Mutating a nanobody against a Nitrospira Mur ligase domain

Target, Mur ligase N-terminal catalytic domain-containing protein from Nitrospira sp.: MARDPLTVTQLLAALHGQVEVQEQRGDVNRPVHGIADDSRAVTGGSLFVAVKGERVDGHDFIEQAIKAGAGAVIAQAAVASGSVPFVRVADSRKALGLLGSRFYGDPSARLKKSSA

Starting nanobody (VHH): QVQLAESGGGLVQPGGSLRLSCSASGGFSSIFSMGWYRQAPGKQRELVASILRSRNPVTNYADSVKGRFTISRDNVEKRVYLEMNNLKPEDTAVYYCNAVYKYDMYWGQGTQVTVSS

In silico complex, binder last:
């Protein structure tokens, strides 16, 4: 039997003691249906994590991610997020790794029977 | 496994104040998030305020309560408080304590707040 999807706040618990949460706003009790660091991969209800890469800064694509249906945003910089829940963290790259590991690598976090 | 108990609700006139308290029990050394939600009859449960366990407390407030409500947390006694000032009739609801511990979400039984002349 599948468990309900984790909320933003439940996923943020993966950061406790590892990455400092610096700001939160909006309803972070919203379920997460996927995690993306590329605005082109965002689907409805995705958690978008803005990460600064060598060539591209993910913070420049937050507005695009919201338009693509992101249900929440995690970022390292203080940015506008409209009505979408927002969380600012000290290290968004490390957060992406921890959140992704919790969401995709932990069977209890996903709890779905997948058959292709 | 986490048990939450709310107190401090009641009947108050518009413009009045109340302080809600919630205690957590179950032997936890650290609870990541605690907060308050409310539900008025016929409406969906909505976030009122939340507070994270962090070096600097990180709070989150619904727009409708900003400037009037203050959340605070006592990590030693594992309590969360909601100071509610300048209460309005639209604040009337059952208020639920909420906590997140080890990826699980826990709820109290709720406490009634009624703002009426």

Residues were numbered sequentially along each chain, with no antibody numbering scheme. All structures and changes in binding came from prediction, and none was measured.

The site spanned a helical face of the target and a neighbouring strand and loop. On the helical side, binder F32 in CDR1 lay against target L12, A13 and H16, while V100, Y103 and M105 in CDR3 together covered target T9, Q10, A13, A14, N29 and R102. Along the strand, the binder's CDR2 residues S50, L52 and V58 met target V21 to Q24. From the binder's framework, N60 reached target Q24 to G26, and Y37 rested on target N29. Each candidate was built on the template, meaning the best design so far, and compared with it.

1. Grafting D104->W onto the starting design greatly loosened its predicted grip on the target. Binder D104, in CDR3, had only grazed target Q10, and the tryptophan variant could not be placed on the target with confidence. So slight a contact did not explain the loss, though a bulky ring in place of a small acid may have disturbed the loop. The template kept D104.

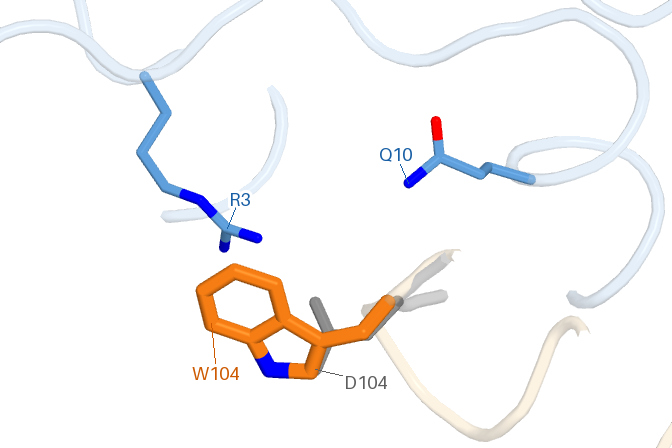
D104->W laid onto the template's pose near target R3 and Q10, with the old side chain in gray, the new one in orange and target residues in blue. Only one of the repeated predictions is pictured each time, with dashes for its possible hydrogen bonds; a bond that most other predictions lack is treated as absent in the text.

2. With M105->N in CDR3, the binder was predicted to bind better. The methionine had rested against target Q10 and N29. The asparagine gave up the N29 contact but stayed against Q10 and hydrogen-bonded to it, and binder R53 also settled against target H16. A short amide that can both donate and accept hydrogen bonds plausibly suited this polar patch better than a hydrophobic chain. This candidate became the template.

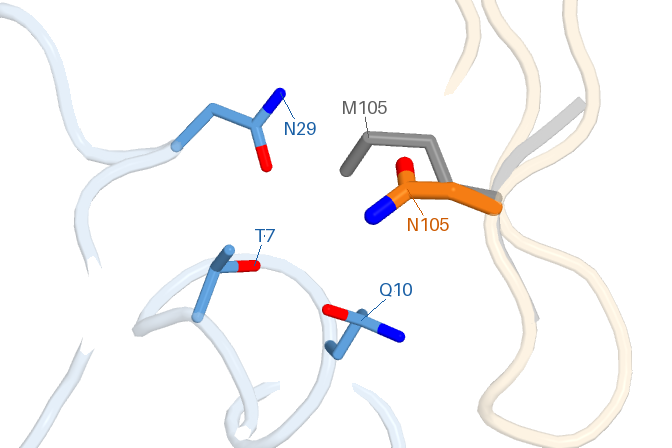
M105->N with target T7, Q10 and N29.

3. After N105->Y, the binder showed a loss in predicted affinity relative to the template. The tyrosine reached further, lying against target T7, Q10 and N29 and hydrogen-bonding to T7 and N29, but it lacked the asparagine's bond to Q10. That bond, or the smaller side chain, may have been worth more than the wider coverage. N105 stayed.

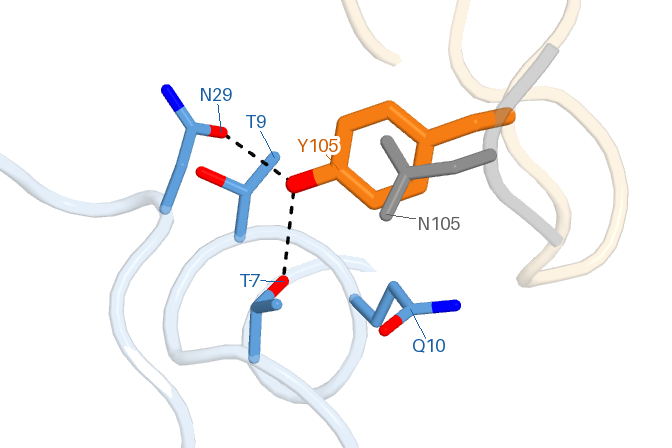
N105->Y with target T7, T9, Q10 and N29.

4. When T59->N and Y103->L were introduced, the modelled complex was weaker. Binder position 59, in CDR2, only brushed target Q24 with either side chain. In CDR3, L103 preserved the tyrosine's backbone hydrogen bond to target Q10 and its packing against A13 and R102, but no longer reached A14. Binder V58 gained a backbone hydrogen bond to target Q24. Poorer coverage of the helix was a plausible cause, although neither mutation was tested alone, and neither was kept.

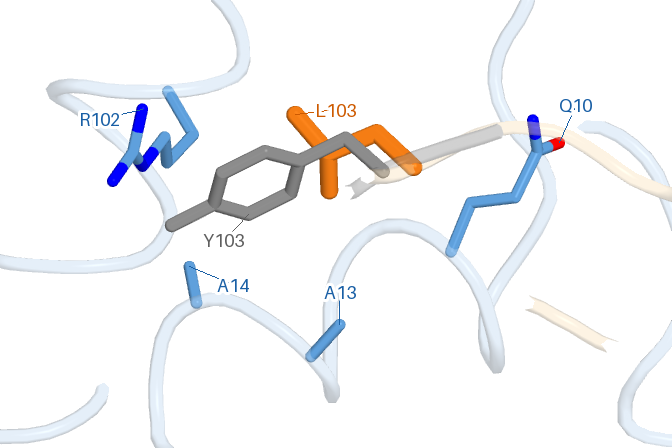
Y103->L with target Q10, A13, A14 and R102.

5. As a variant of the template, S33->N with N105->D was predicted to be a much weaker binder. Binder S33, in CDR1, had been in marginal contact with target T9, and N105 had been hydrogen-bonded to target Q10. No reliable bound structure emerged for the pair. Aspartate has nearly the shape of asparagine, but it is charged and cannot donate a side-chain hydrogen bond, which might have counted against it beside Q10. The template was unchanged.

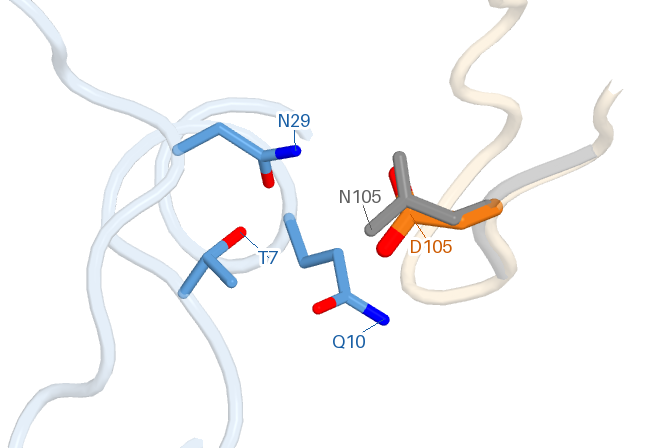
N105->D laid onto the template's pose, with target T7, Q10 and N29.

6. Grafting S50->T and N105->Y onto the template loosened its computed grip. In the binder's CDR2, threonine kept the hydroxyl group and the hydrogen bond that serine had made to target Q24. Y105 again traded the bond to target Q10 for bonds to T7 and N29. Since the tyrosine alone had been a setback in candidate 3, it could account for this result, and T50 offered no evident rescue. Both were dropped.

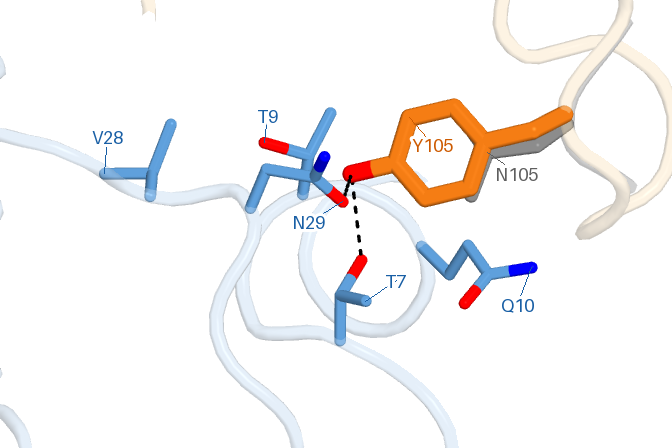
N105->Y with target T7, T9, Q10, V28 and N29.

7. With S33->L and R53->K, the binder was expected to bind far worse. Binder R53, in CDR2, had lain against target H16 and hydrogen-bonded to it, while S33 sat at the fringe of target T9. The variant's position on the target was uncertain. Lysine keeps the charge but lacks arginine's flat guanidinium group, and leucine needs much more room than serine, so either could have been responsible. The template stood.

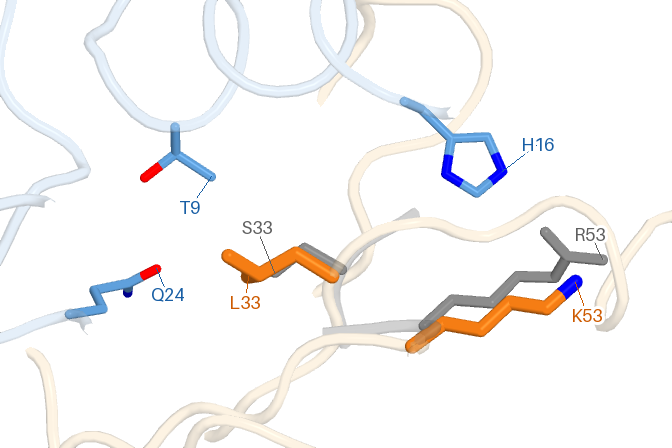
R53->K and S33->L with target T9, H16 and Q24.

8. After L52->T and Y103->H, the binder showed a large loss in predicted affinity. Binder L52 had packed against target V21 and Q24 on the strand side, and Y103 against target A13, A14 and R102 on the helical side. The variant yielded no trustworthy complex. Both replacements were smaller and more polar, so hydrophobic contact may have been lost on both sides of the site at once. Neither was carried forward.

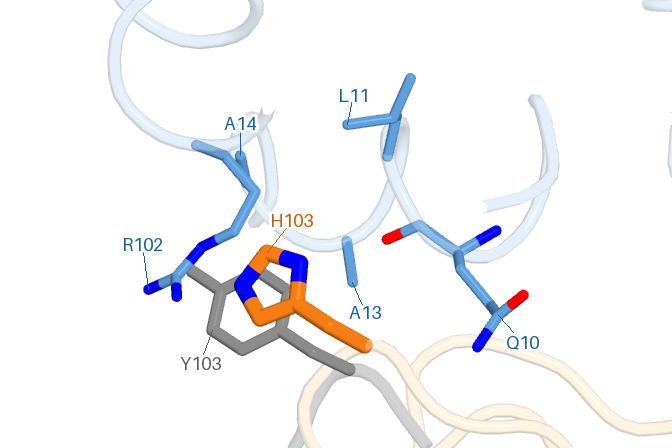
Y103->H laid onto the template's pose, with target Q10, L11, A13, A14 and R102.

9. When S33->N and Y103->F were introduced, the predicted complex was weaker. Binder N33 now packed against target T9, and F103 reproduced the tyrosine's contacts. Elsewhere, binder Y37 gained a hydrogen bond to target N29, while R53 stopped packing against target H16. These shifts gave no clear reason for the decline, and the template was retained. N33 was at least compatible with a bound structure here, which cast more suspicion on D105 in candidate 5.

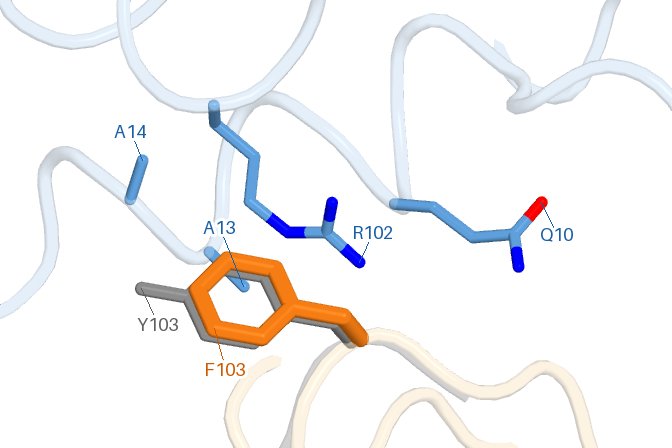
Y103->F with target Q10, A13, A14 and R102.

10. As a variant of the template, S50->G with V58->L was a far weaker binder in the prediction. Both CDR2 residues had faced the target's strand, S50 hydrogen-bonding to Q24 and V58 lying along Q22, E23 and Q24. The variant could not be positioned reliably. Glycine removed the hydroxyl and added flexibility, while the longer leucine may have fitted poorly where valine had sat. Their effects could not be separated, and both were discarded.

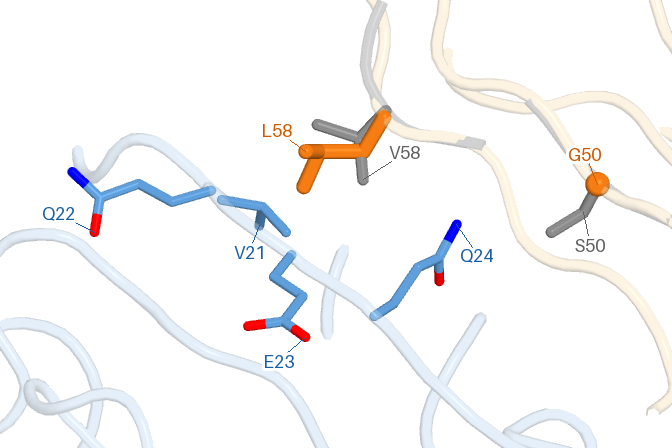
V58->L and S50->G laid onto the template's pose, with target V21, Q22, E23 and Q24.

11. Grafting L52->I and S54->Q onto the template greatly improved its predicted grip. Binder I52 packed against target V21 and Q24, as leucine had. S54 had made no lasting contact, whereas Q54 lay against target V21 and hydrogen-bonded to its backbone. Binder N56 also gained a hydrogen bond to target E20, although R53 lost its packing on target H16 and V58 its packing on target Q24. Glutamine's length and amide tip probably helped fasten CDR2 to the target backbone, but a share for isoleucine could not be excluded. Both mutations entered the template.

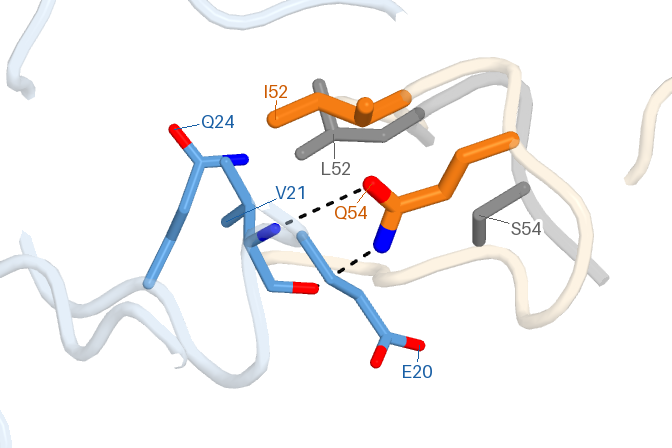
L52->I and S54->Q with target E20, V21 and Q24.

12. With Q54->L and Y103->D, the binder was predicted to bind much worse. Binder L54 still touched target V21 but had no polar group to bond with its backbone. D103 kept the backbone bond to target Q10 and formed a salt bridge with target R102, yet left A13 and A14 uncovered. CDR2 also lost the packing of I52 on target V21 and the bonds from R53 to target H16 and from N56 to target E20. An exposed salt bridge apparently could not repay these losses. The template stayed as it was.

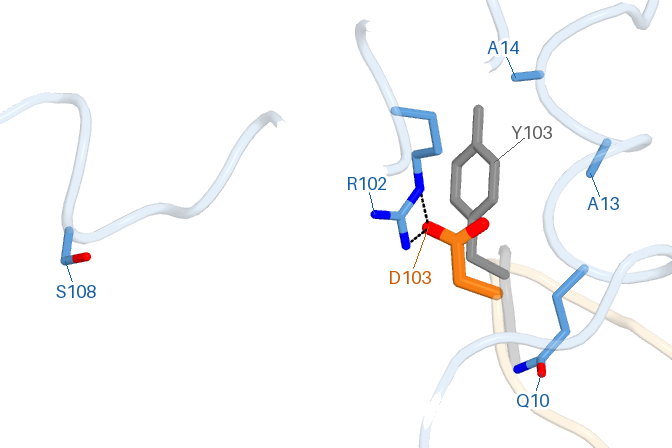
Y103->D with target Q10, A13, A14, R102 and S108.

13. After S30->R, the binder showed roughly the same predicted affinity as the template. This CDR1 position made no persistent contact with the target as either serine or arginine, which probably explained why added length and charge mattered so little. S30 was retained.

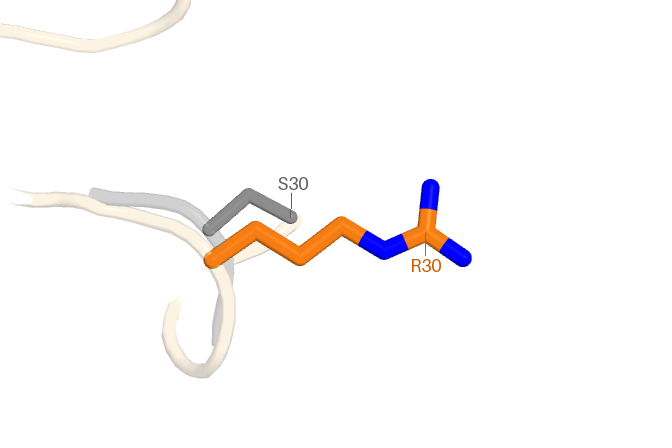
S30->R, with no target residue close enough to be drawn.

14. When R53->G and N105->M were introduced, the modelled complex was much weaker. Binder G53 lost the arginine's hydrogen bond to target H16. M105 packed against target Q10 and N29, to both of which N105 had been hydrogen-bonded in this template. In the binder's framework, Y37 and L47 came away from target D27, and Y37 moved onto N29. New contacts from binder F32 to target T9 and from S50 to target Q24 did not compensate. The result agreed with the preference for asparagine in candidate 2, though glycine could also have loosened CDR2. Neither mutation was kept.

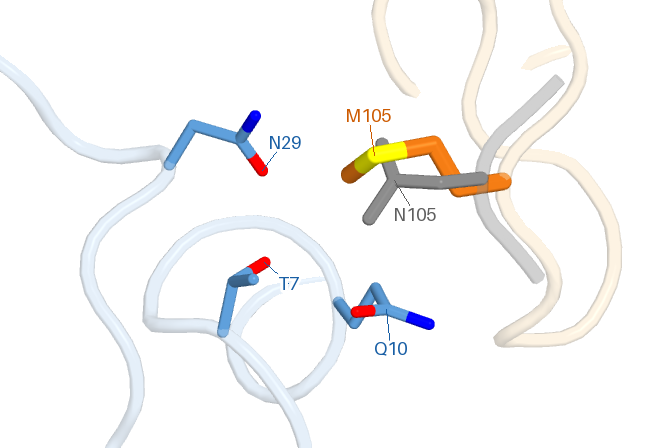
N105->M with target T7, Q10 and N29.

15. As a variant of the template, Q54->S with Y103->F was computed to be a weaker binder. Binder S54 managed a hydrogen bond to the backbone of target V21 but did not pack against that residue, and the bond from N56 to target E20 disappeared. Binder S50 and V58 gained bonds to target Q24, and R53 packed against target H16 again. F103 once more matched the tyrosine's contacts. The shorter reach at position 54 was a plausible cause, but F103 had also been present in candidate 9, so the missing hydroxyl might have mattered. The template kept Q54 and Y103.

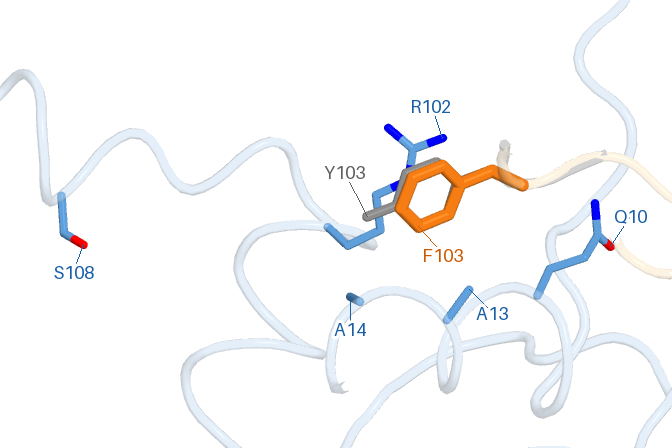
Y103->F with target Q10, A13, A14, R102 and S108.

16. Grafting F32->G and Y103->Q onto the template sharply loosened its predicted grip. Binder F32 had covered target L12, A13 and H16, and Y103 the adjoining A13, A14 and R102. With both rings gone, no dependable bound structure was obtained. The alanines offer a low, nonpolar surface that probably needed bulky side chains to bury it, although the individual costs were unknown. Both rings stayed.

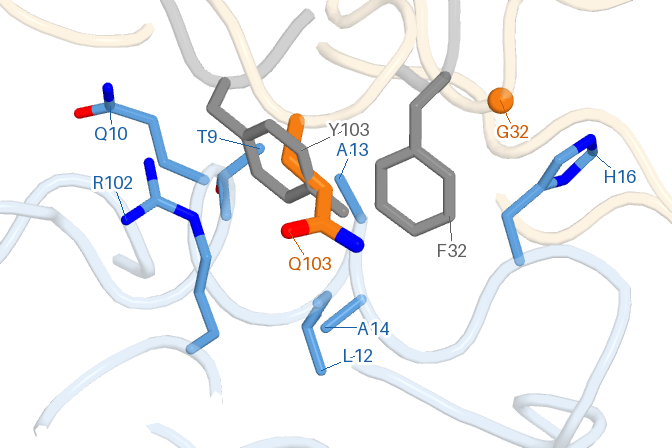
Y103->Q and F32->G with target T9, Q10, L12, A13, A14, H16 and R102.

17. With Y101->T and K102->L in CDR3, the binder was predicted to bind better. Neither original residue had held a steady contact. Binder T101 only skimmed target Q10 and A13, but L102 packed against target A13, A14 and R102 and made a backbone hydrogen bond to that arginine. Binder Y103 gave up the alanines, and the template's hydrogen bond from R53 to target H16 was lost. Leucine seemed to have taken over the nonpolar patch, while removing lysine may have eased repulsion from target R102. T101 could have helped reshape the loop, so the credit stayed with the pair, and both were kept.

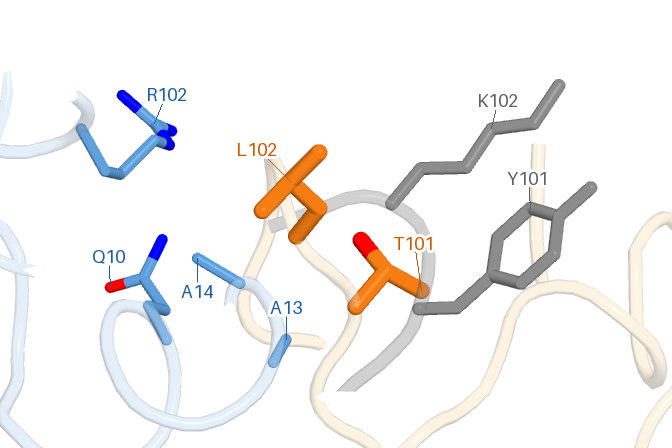
K102->L and Y101->T with target Q10, A13, A14 and R102.

Candidate 17 was the best design overall, carrying L52->I, S54->Q, Y101->T, K102->L and M105->N. Its interface was modelled with confidence, and it was predicted to bind far better than the starting nanobody.

Final sequence: QVQLAESGGGLVQPGGSLRLSCSASGGFSSIFSMGWYRQAPGKQRELVASIIRQRNPVTNYADSVKGRFTISRDNVEKRVYLEMNNLKPEDTAVYYCNAVTLYDNYWGQGTQVTVSS

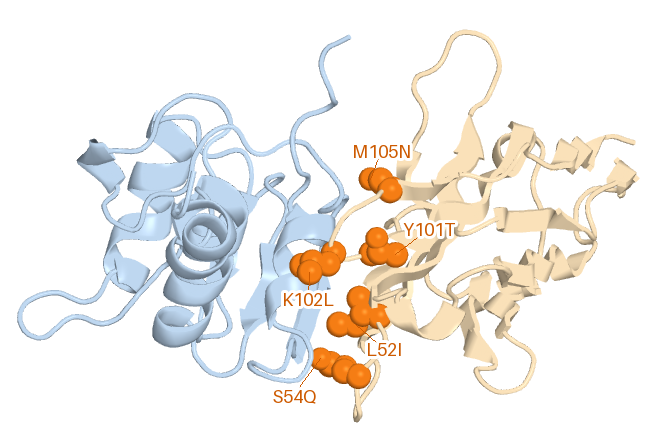
The whole final complex, with the target in pale blue, the binder in pale orange and the side chains that differ from the start as orange spheres.

On the target's helical face, the predictions favored bulky hydrophobic cover. Binder F32 supplied it over target L12, A13 and H16, L102 over A13, A14 and R102, and V100 over T9 and Q10. Binder Y103 ended with only a backbone bond to target Q10, but every earlier candidate that replaced it had fallen behind, always in company with another mutation. At binder position 105, beside target Q10 and N29, a small neutral amide was preferred, and in the final model both N105 and N98 hydrogen-bonded to target N29.

Along the strand, the predictions favored compact hydrophobic residues, with binder I52 on target V21 and V58 on target Q22 and E23. At binder position 54 they favored a side chain long and polar enough both to pack against target V21 and to bond with its backbone. Binder R53 met target H16 through a backbone hydrogen bond, N56 bonded to target E20, and framework Y37, L47 and N60 held the stretch from target Q24 to D27.

The predictions argued against large aromatics at binder positions 104 and 105. Less firmly, because the mutations came in pairs, they also disfavored aspartate at 103 or 105, glycine at 32, 50 or 53, and any trade of hydrophobic cover for polar contacts on the helix.